The target is a bacterial DUF2188 domain-containing protein.

Target sequence: MMPESANPVQQPQTIIEIRPYRGGWQCFEGLGVGPYWIGESAKEDAIGYAKARAKFGRGEIRVLNQDGSLESVIDFNQNNR

Starting minibinder: QNLAGLSEAERLRLEAEEVLPKVRLPHFRAAIRSMIEILLTVGDSDEEALEDFRRNLEKFREQAAEEAAAAQ

In silico complex, binder last:
Amino acid sequence: MMPESANPVQQPQTIIEIRPYRGGWQCFEGLGVGPYWIGESAKEDAIGYAKARAKFGRGEIRVLNQDGSLESVIDFNQNNR
Amino acid sequence: QNLAGLSEAERLRLEAEEVLPKVRLPHFRAAIRSMIEILLTVGDSDEEALEDFRRNLEKFREQAAEEAAAAQ
Repeated sequence: MMPESANPVQQPQTIIEIRPYRGGWQCFEGLGVGPYWIGESAKEDAIGYAKARAKFGRGEIRVLNQDGSLESVIDFNQNNR
Repeated sequence: QNLAGLSEAERLRLEAEEVLPKVRLPHFRAAIRSMIEILLTVGDSDEEALEDFRRNLEKFREQAAEEAAAAQ
């Protein structure tokens, strides 16, 4: 039996959450408030914004459904650019 | 005209319109457009939104500067 642990010291993870907000979609970045989008492409735009904000480090972009349940998770682990 | 007589929402909207042409990434541009539309709709009636937009303008300006630097 092989251990599957590949977790060194837990690095701080950035959690970015894409959620319904005021008839549109908002990007939460954990501290303070992020922008929100309205219109037909609001969800895609919020996700794209989150990807651009995830420039370095490790973390997750958590995309919620309209009812607040989790739809998907986009992991990121990017070099600092 | 009289910028000193503008409401907070009107000032923020004008600042957003000024930064919009300096940003190329579509999702950032869409956030700026959404901010402009919201400010035209709610005005000063939503103080939390105004505070959030003020902070978001700083992020939009940072993005514009990064894009300008990357283009060199």

All structures and outcomes here are computed predictions, and none has been tested experimentally.

## Variant 1

What happens when the starting binder takes F28Y and E37I in helix 2, D46L in the following loop and K59I in helix 3?

Predicted binding is about the same, so the start remains the baseline. Tyr28 keeps the contact with target Tyr49 but not Ala52, and Ile37 leaves target Ile38. Salt bridges to target Arg22, Glu29 and Lys55 disappear, while Ile59 rests against target Arg53, where lysine puts a like charge. Relieving that repulsion may offset the losses.

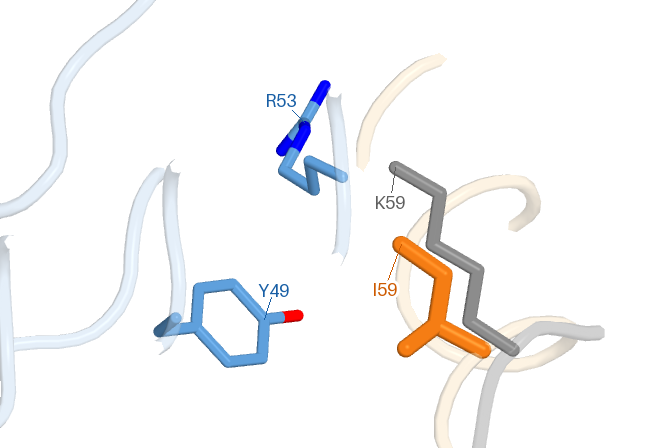
K59I near target Tyr49 and Arg53, with the old binder overlaid on the new pose (old side chain gray, new orange, target residues blue). The close-ups each come from a single predicted structure, whose polar contacts are dashed; the text follows the consensus of the predictions, so the two can differ.

## Variant 2

How does the binder respond to S34N and E37P in helix 2, with R55Q and K59M in helix 3?

It is predicted to bind more weakly, and the changes are dropped. In the baseline, binder Ser34 lies against target Trp37 and hydrogen-bonds to the backbone of target Ile38. The variant cannot be placed reliably. Proline may disrupt helix 2, but no change is tested alone.

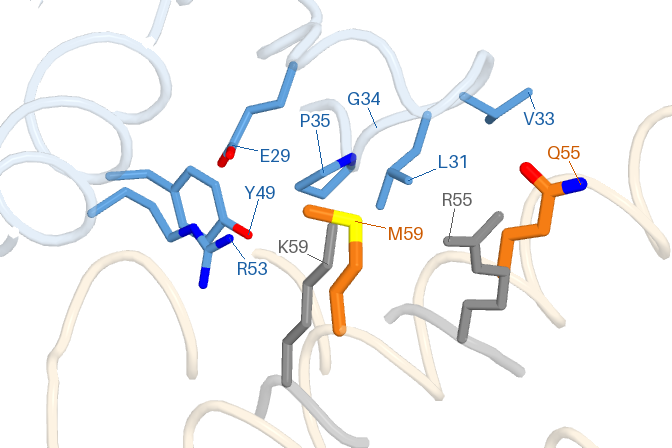
K59M and R55Q with target residues including Glu29, Val33 and Arg53.

## Variant 3

What does F60L do in helix 3?

Modelled binding weakens, so Phe60 stays. The ring only grazes target Pro35 and Tyr49, yet leucine leaves no dependable bound structure. A flat aromatic surface may suit these rings or support the binder's fold.

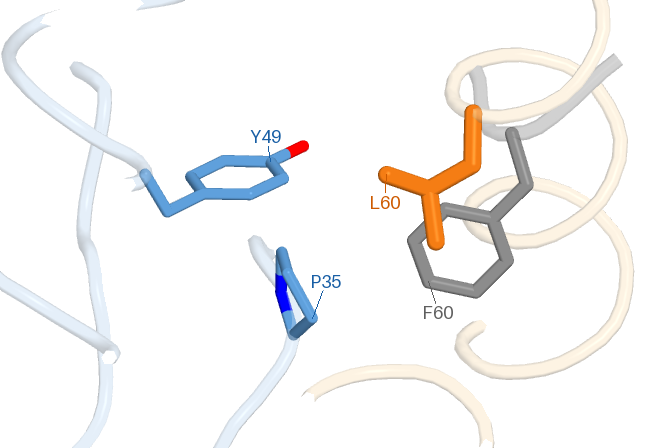
F60L overlaid on the earlier pose, beside target Pro35 and Tyr49.

## Variant 4

And if the change is F60Y?

The variant is predicted to bind about as tightly, and the baseline stands. Tyr60 brushes target Pro35 but no longer Tyr49, and binder Lys59 loses its salt bridge to target Glu29. Keeping an aromatic ring may be why tyrosine fares better than leucine.

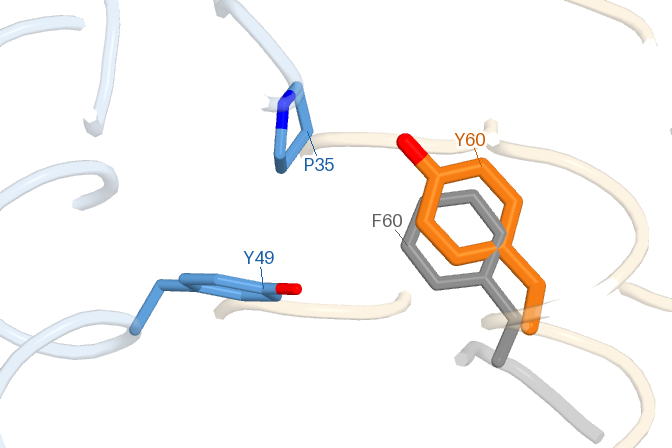
F60Y beside target Pro35 and Tyr49.

## Variant 5

K59G removes a side chain from helix 3. What follows?

Predicted affinity is essentially unchanged, and glycine is not adopted. The salt bridge to target Glu29 goes, as does the one from binder Glu66 to target Lys55. However, a positive charge also leaves the vicinity of target Arg53, so lost attraction and lost repulsion may roughly cancel.

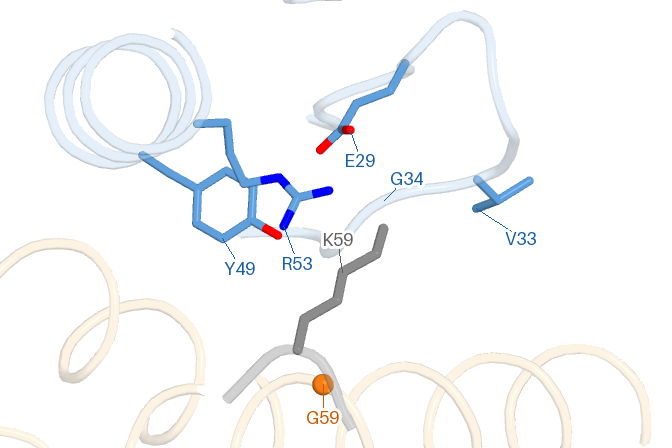
K59G with target Glu29, Val33, Gly34, Tyr49 and Arg53.

## Variant 6

What comes of L25D, in the loop before helix 2?

This variant is predicted to bind more tightly and becomes the baseline. Both side chains merely skim target Ala52, so their contacts do not explain the gain. Aspartate may suit the loop or stabilize the start of the helix.

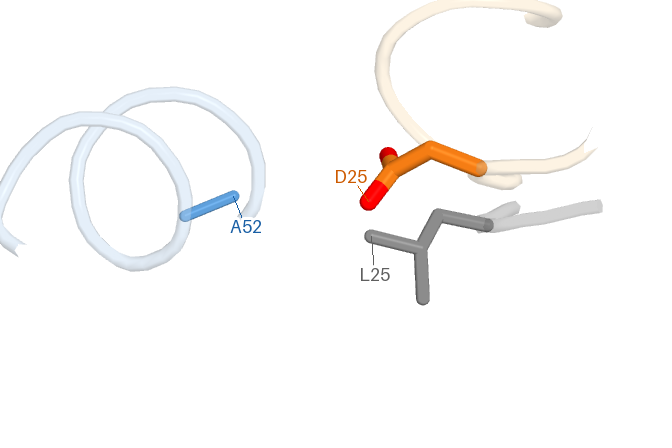
L25D beside target Ala52.

## Variant 7

Helix 3 now takes E48W, A49D, D52I and F60L. How does it fare?

Binding is predicted to be far weaker, and the set is discarded. In the baseline, binder Glu48 forms a salt bridge with target Arg22, and binder Asp52 hydrogen-bonds to target Tyr21. Their hydrophobic replacements cannot reproduce those bonds, and no reliable complex emerges. F60L, unfavorable alone earlier, may also contribute.

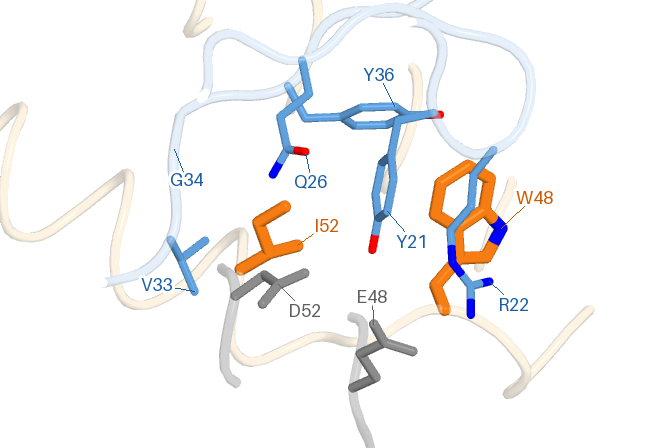
D52I and E48W with target residues including Tyr21, Arg22 and Val33.

## Variant 8

What is the effect of E66Q, which neutralizes a charge late in helix 3?

The binder is expected to bind more weakly, so Glu66 is retained. Glutamine loses the salt bridge to target Lys55, and binder His27 loses its backbone hydrogen bond to target Trp37. Variants 1 and 5 shed the same bridge without a net cost, so its loss is probably only part of the explanation.

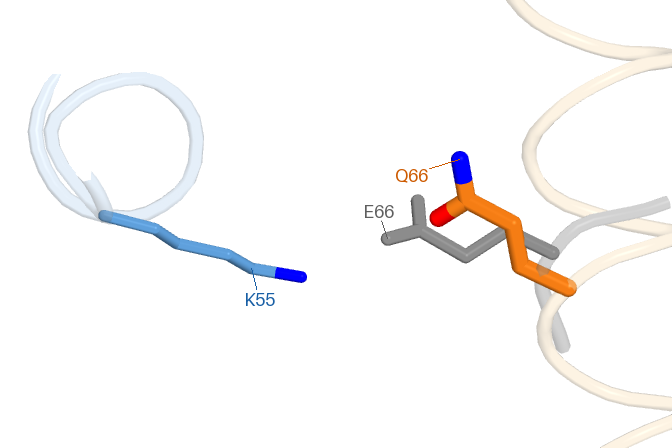
E66Q beside target Lys55.

## Variant 9

What if D25E in the loop is paired with F28Y in helix 2?

Predicted binding tightens, and both changes enter the baseline. Glu25 still only skims target Ala52. Tyr28 keeps phenylalanine's contacts with target Tyr49 and Arg53, adds Ala52, and forms a hydrogen bond to Arg53 that is absent in variant 1.

Neighboring contacts shift too. The backbone bond to target Trp37 passes from binder His27 to Ala30, binder Ala31 meets target Tyr49, and binder Ser34 bonds to the target backbone at Tyr36 instead of Ile38. This variant alone cannot divide the credit.

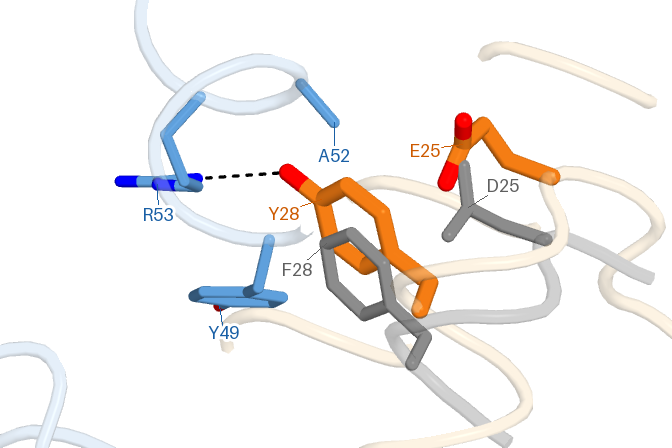
F28Y and D25E with target Tyr49, Ala52 and Arg53.

## Variant 10

D52Q replaces an acid in helix 3 with a longer, neutral amide. What results?

The design is predicted to bind far more weakly, so Asp52 remains. Glutamine preserves the hydrogen bond to target Tyr21 and adds contact with target Val33, while binder Ile38 parts from target Ile38. These differences do not readily explain so large a drop.

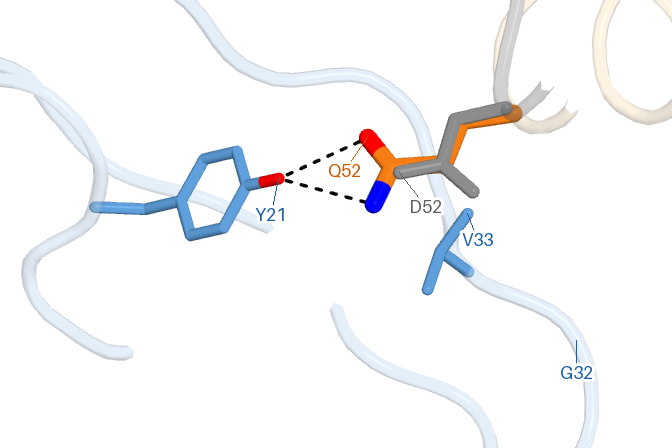
D52Q with target Tyr21, Gly32 and Val33.

## Variant 11

What does Y28F do with Glu25 left in place?

Computed binding is much weaker, and Tyr28 stays. Phenylalanine still lies against target Tyr49 and Arg53, but loses Ala52 and the hydrogen bond to Arg53. The contacts that binder Ala30, Ala31 and Ser34 gain in variant 9 also vanish. Since only a hydroxyl is removed, that group probably helps seat helix 2.

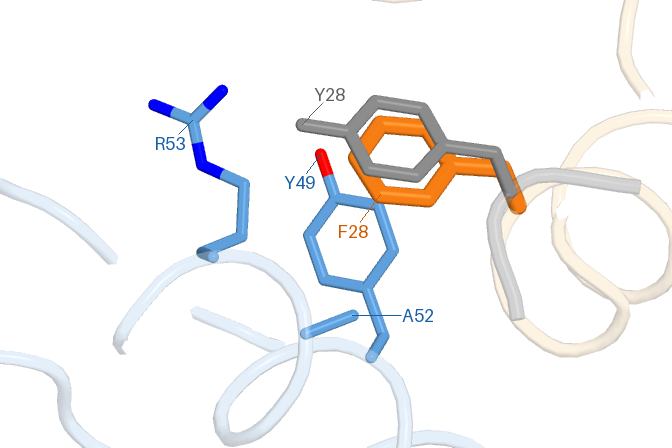
Y28F with target Tyr49, Ala52 and Arg53.

## Variant 12

How does F60Y behave on the present baseline?

Here it is predicted to bind more weakly and is set aside. Tyr60 trades light touches on target Pro35 and Tyr49 for firmer contact with Tyr49, and binder Glu37 meets target Ile38. The contacts give no clear cause, but the contrast with variant 4 suggests that the surrounding sequence matters.

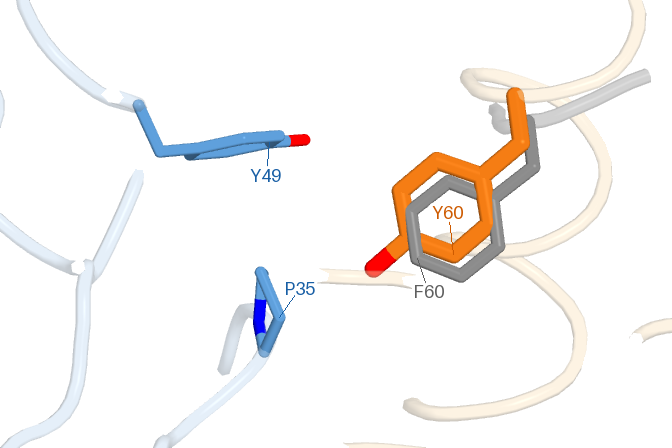
F60Y with target Pro35 and Tyr49.

## Variant 13

What happens when Y28F and A30F in helix 2 join N56E and F60L in helix 3?

Predicted affinity falls sharply, leaving the baseline as it is. No trustworthy pose is found. The changes remove the hydroxyl that bonds to target Arg53 and put a charge where binder Asn56 nestles against target Gly34 and Pro35. Y28F and F60L are each unfavorable alone, so the other two cannot be judged.

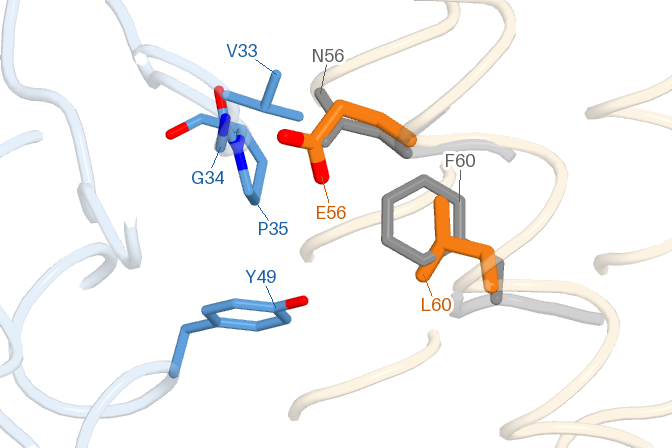
N56E and F60L overlaid on the earlier pose, with target Val33, Gly34, Pro35 and Tyr49.

## Variant 14

A30L enlarges a side chain in helix 2. With what effect?

Tighter binding is predicted, and Leu30 is carried forward. Alanine's backbone hydrogen bond to target Trp37 gives way to glancing contacts with Trp37 and Asp45. Binder Glu25 settles against target Ala52, while binder Asp52 loses its bond to target Tyr21. Leucine touches so little that the benefit may be indirect.

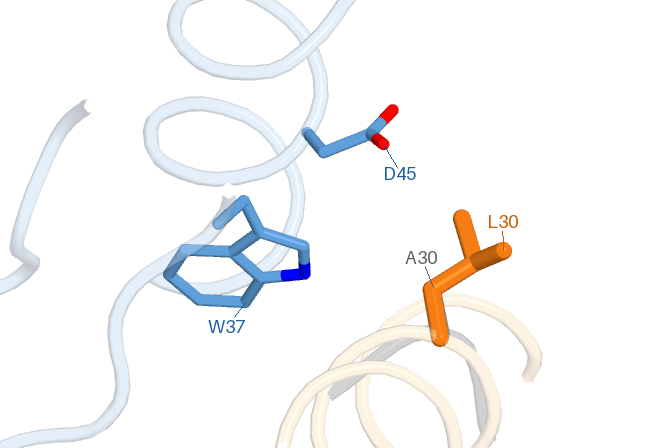
A30L beside target Trp37 and Asp45.

## Variant 15

What about H27N in helix 2, together with D52Q, F53H and K59A in helix 3?

The combination is predicted to bind more tightly and becomes the baseline. Asn27 keeps histidine's contacts with target Gly48 and Tyr49 and adds Ala52, where binder Glu25 loses its hold. Gln52 hydrogen-bonds to target Tyr21 and Gln26, whereas aspartate makes only faint contacts. His53 touches target Tyr36 more lightly than phenylalanine does. Ala59 gives up bonds to target Glu29 and Val33 but removes the like charge near target Arg53.

No single change can claim the gain. D52Q is strongly unfavorable in variant 10, so either its new setting suits it or the other changes outweigh it.

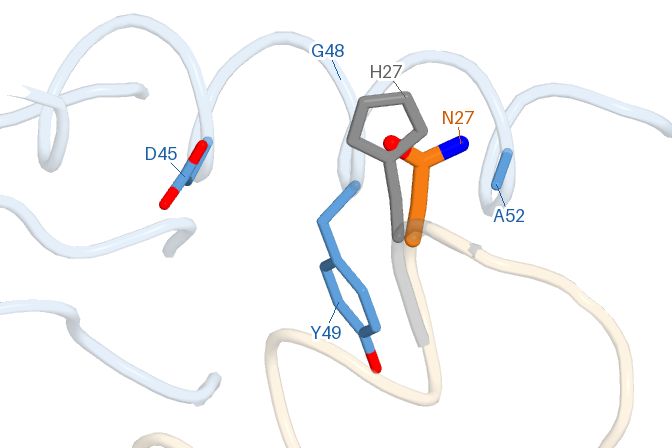
H27N with target Asp45, Gly48, Tyr49 and Ala52.

## Variant 16

What happens when Y28A replaces the ring with a methyl group?

The variant is predicted to bind far more weakly, so Tyr28 is kept. Alanine can neither span target Tyr49, Ala52 and Arg53 nor supply the side-chain hydrogen bond, and its complex is uncertain. This supports an anchoring role for tyrosine.

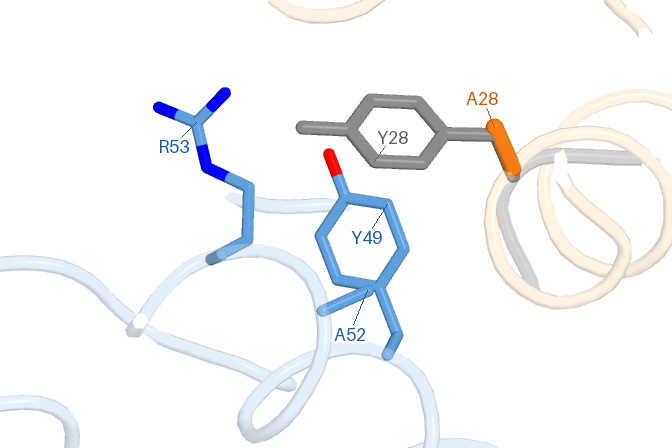
Y28A overlaid on the earlier pose, with target Tyr49, Ala52 and Arg53.

## The resulting design

Variant 15 is the best overall and is predicted to bind far more tightly than the start, with a confidently modelled interface. It carries L25E, H27N, F28Y, A30L, D52Q, F53H and K59A.

Final sequence: QNLAGLSEAERLRLEAEEVLPKVREPNYRLAIRSMIEILLTVGDSDEEALEQHRRNLEAFREQAAEEAAAAQ

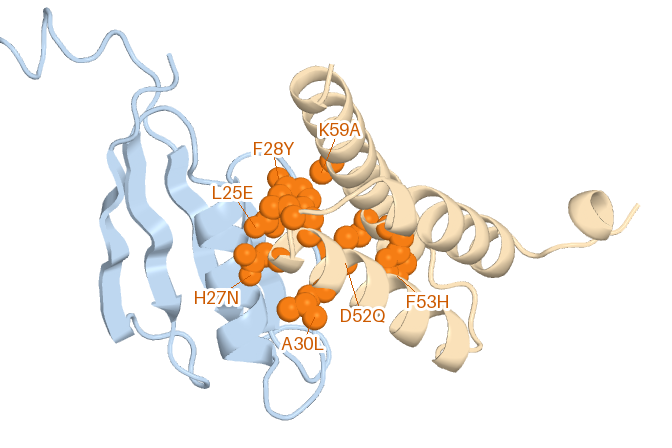
The final complex, with the target pale blue, the binder pale orange and side chains that differ from the start as orange spheres.

The predictions most clearly favor tyrosine at binder position 28, with its ring against target Tyr49, Ala52 and Arg53 and a hydrogen bond to Arg53. Compact binder residues surround it: Asn27 against target Gly48, Tyr49 and Ala52, and Ala31 and Ser34 against target Trp37. At the margins, they favor leucine at binder position 30 and an acid at 25.

Along helix 3, the favored binder sets Asn56 and Phe60 against target Pro35, offers target Tyr21 a polar partner at position 52, and meets target Lys55 with Gln63 and Glu66. In the preceding loop, binder Asp46 pairs with target Arg22. Lysine at binder position 59 appears dispensable.

The predictions argue against removing the binder's hydroxyl or ring at 28, replacing Phe60 with leucine or tyrosine, neutralizing Glu66, or making D52Q on its own. Proline within helix 2 and hydrophobic residues at 48 and 52 also look unfavorable, though that evidence comes only from combined changes.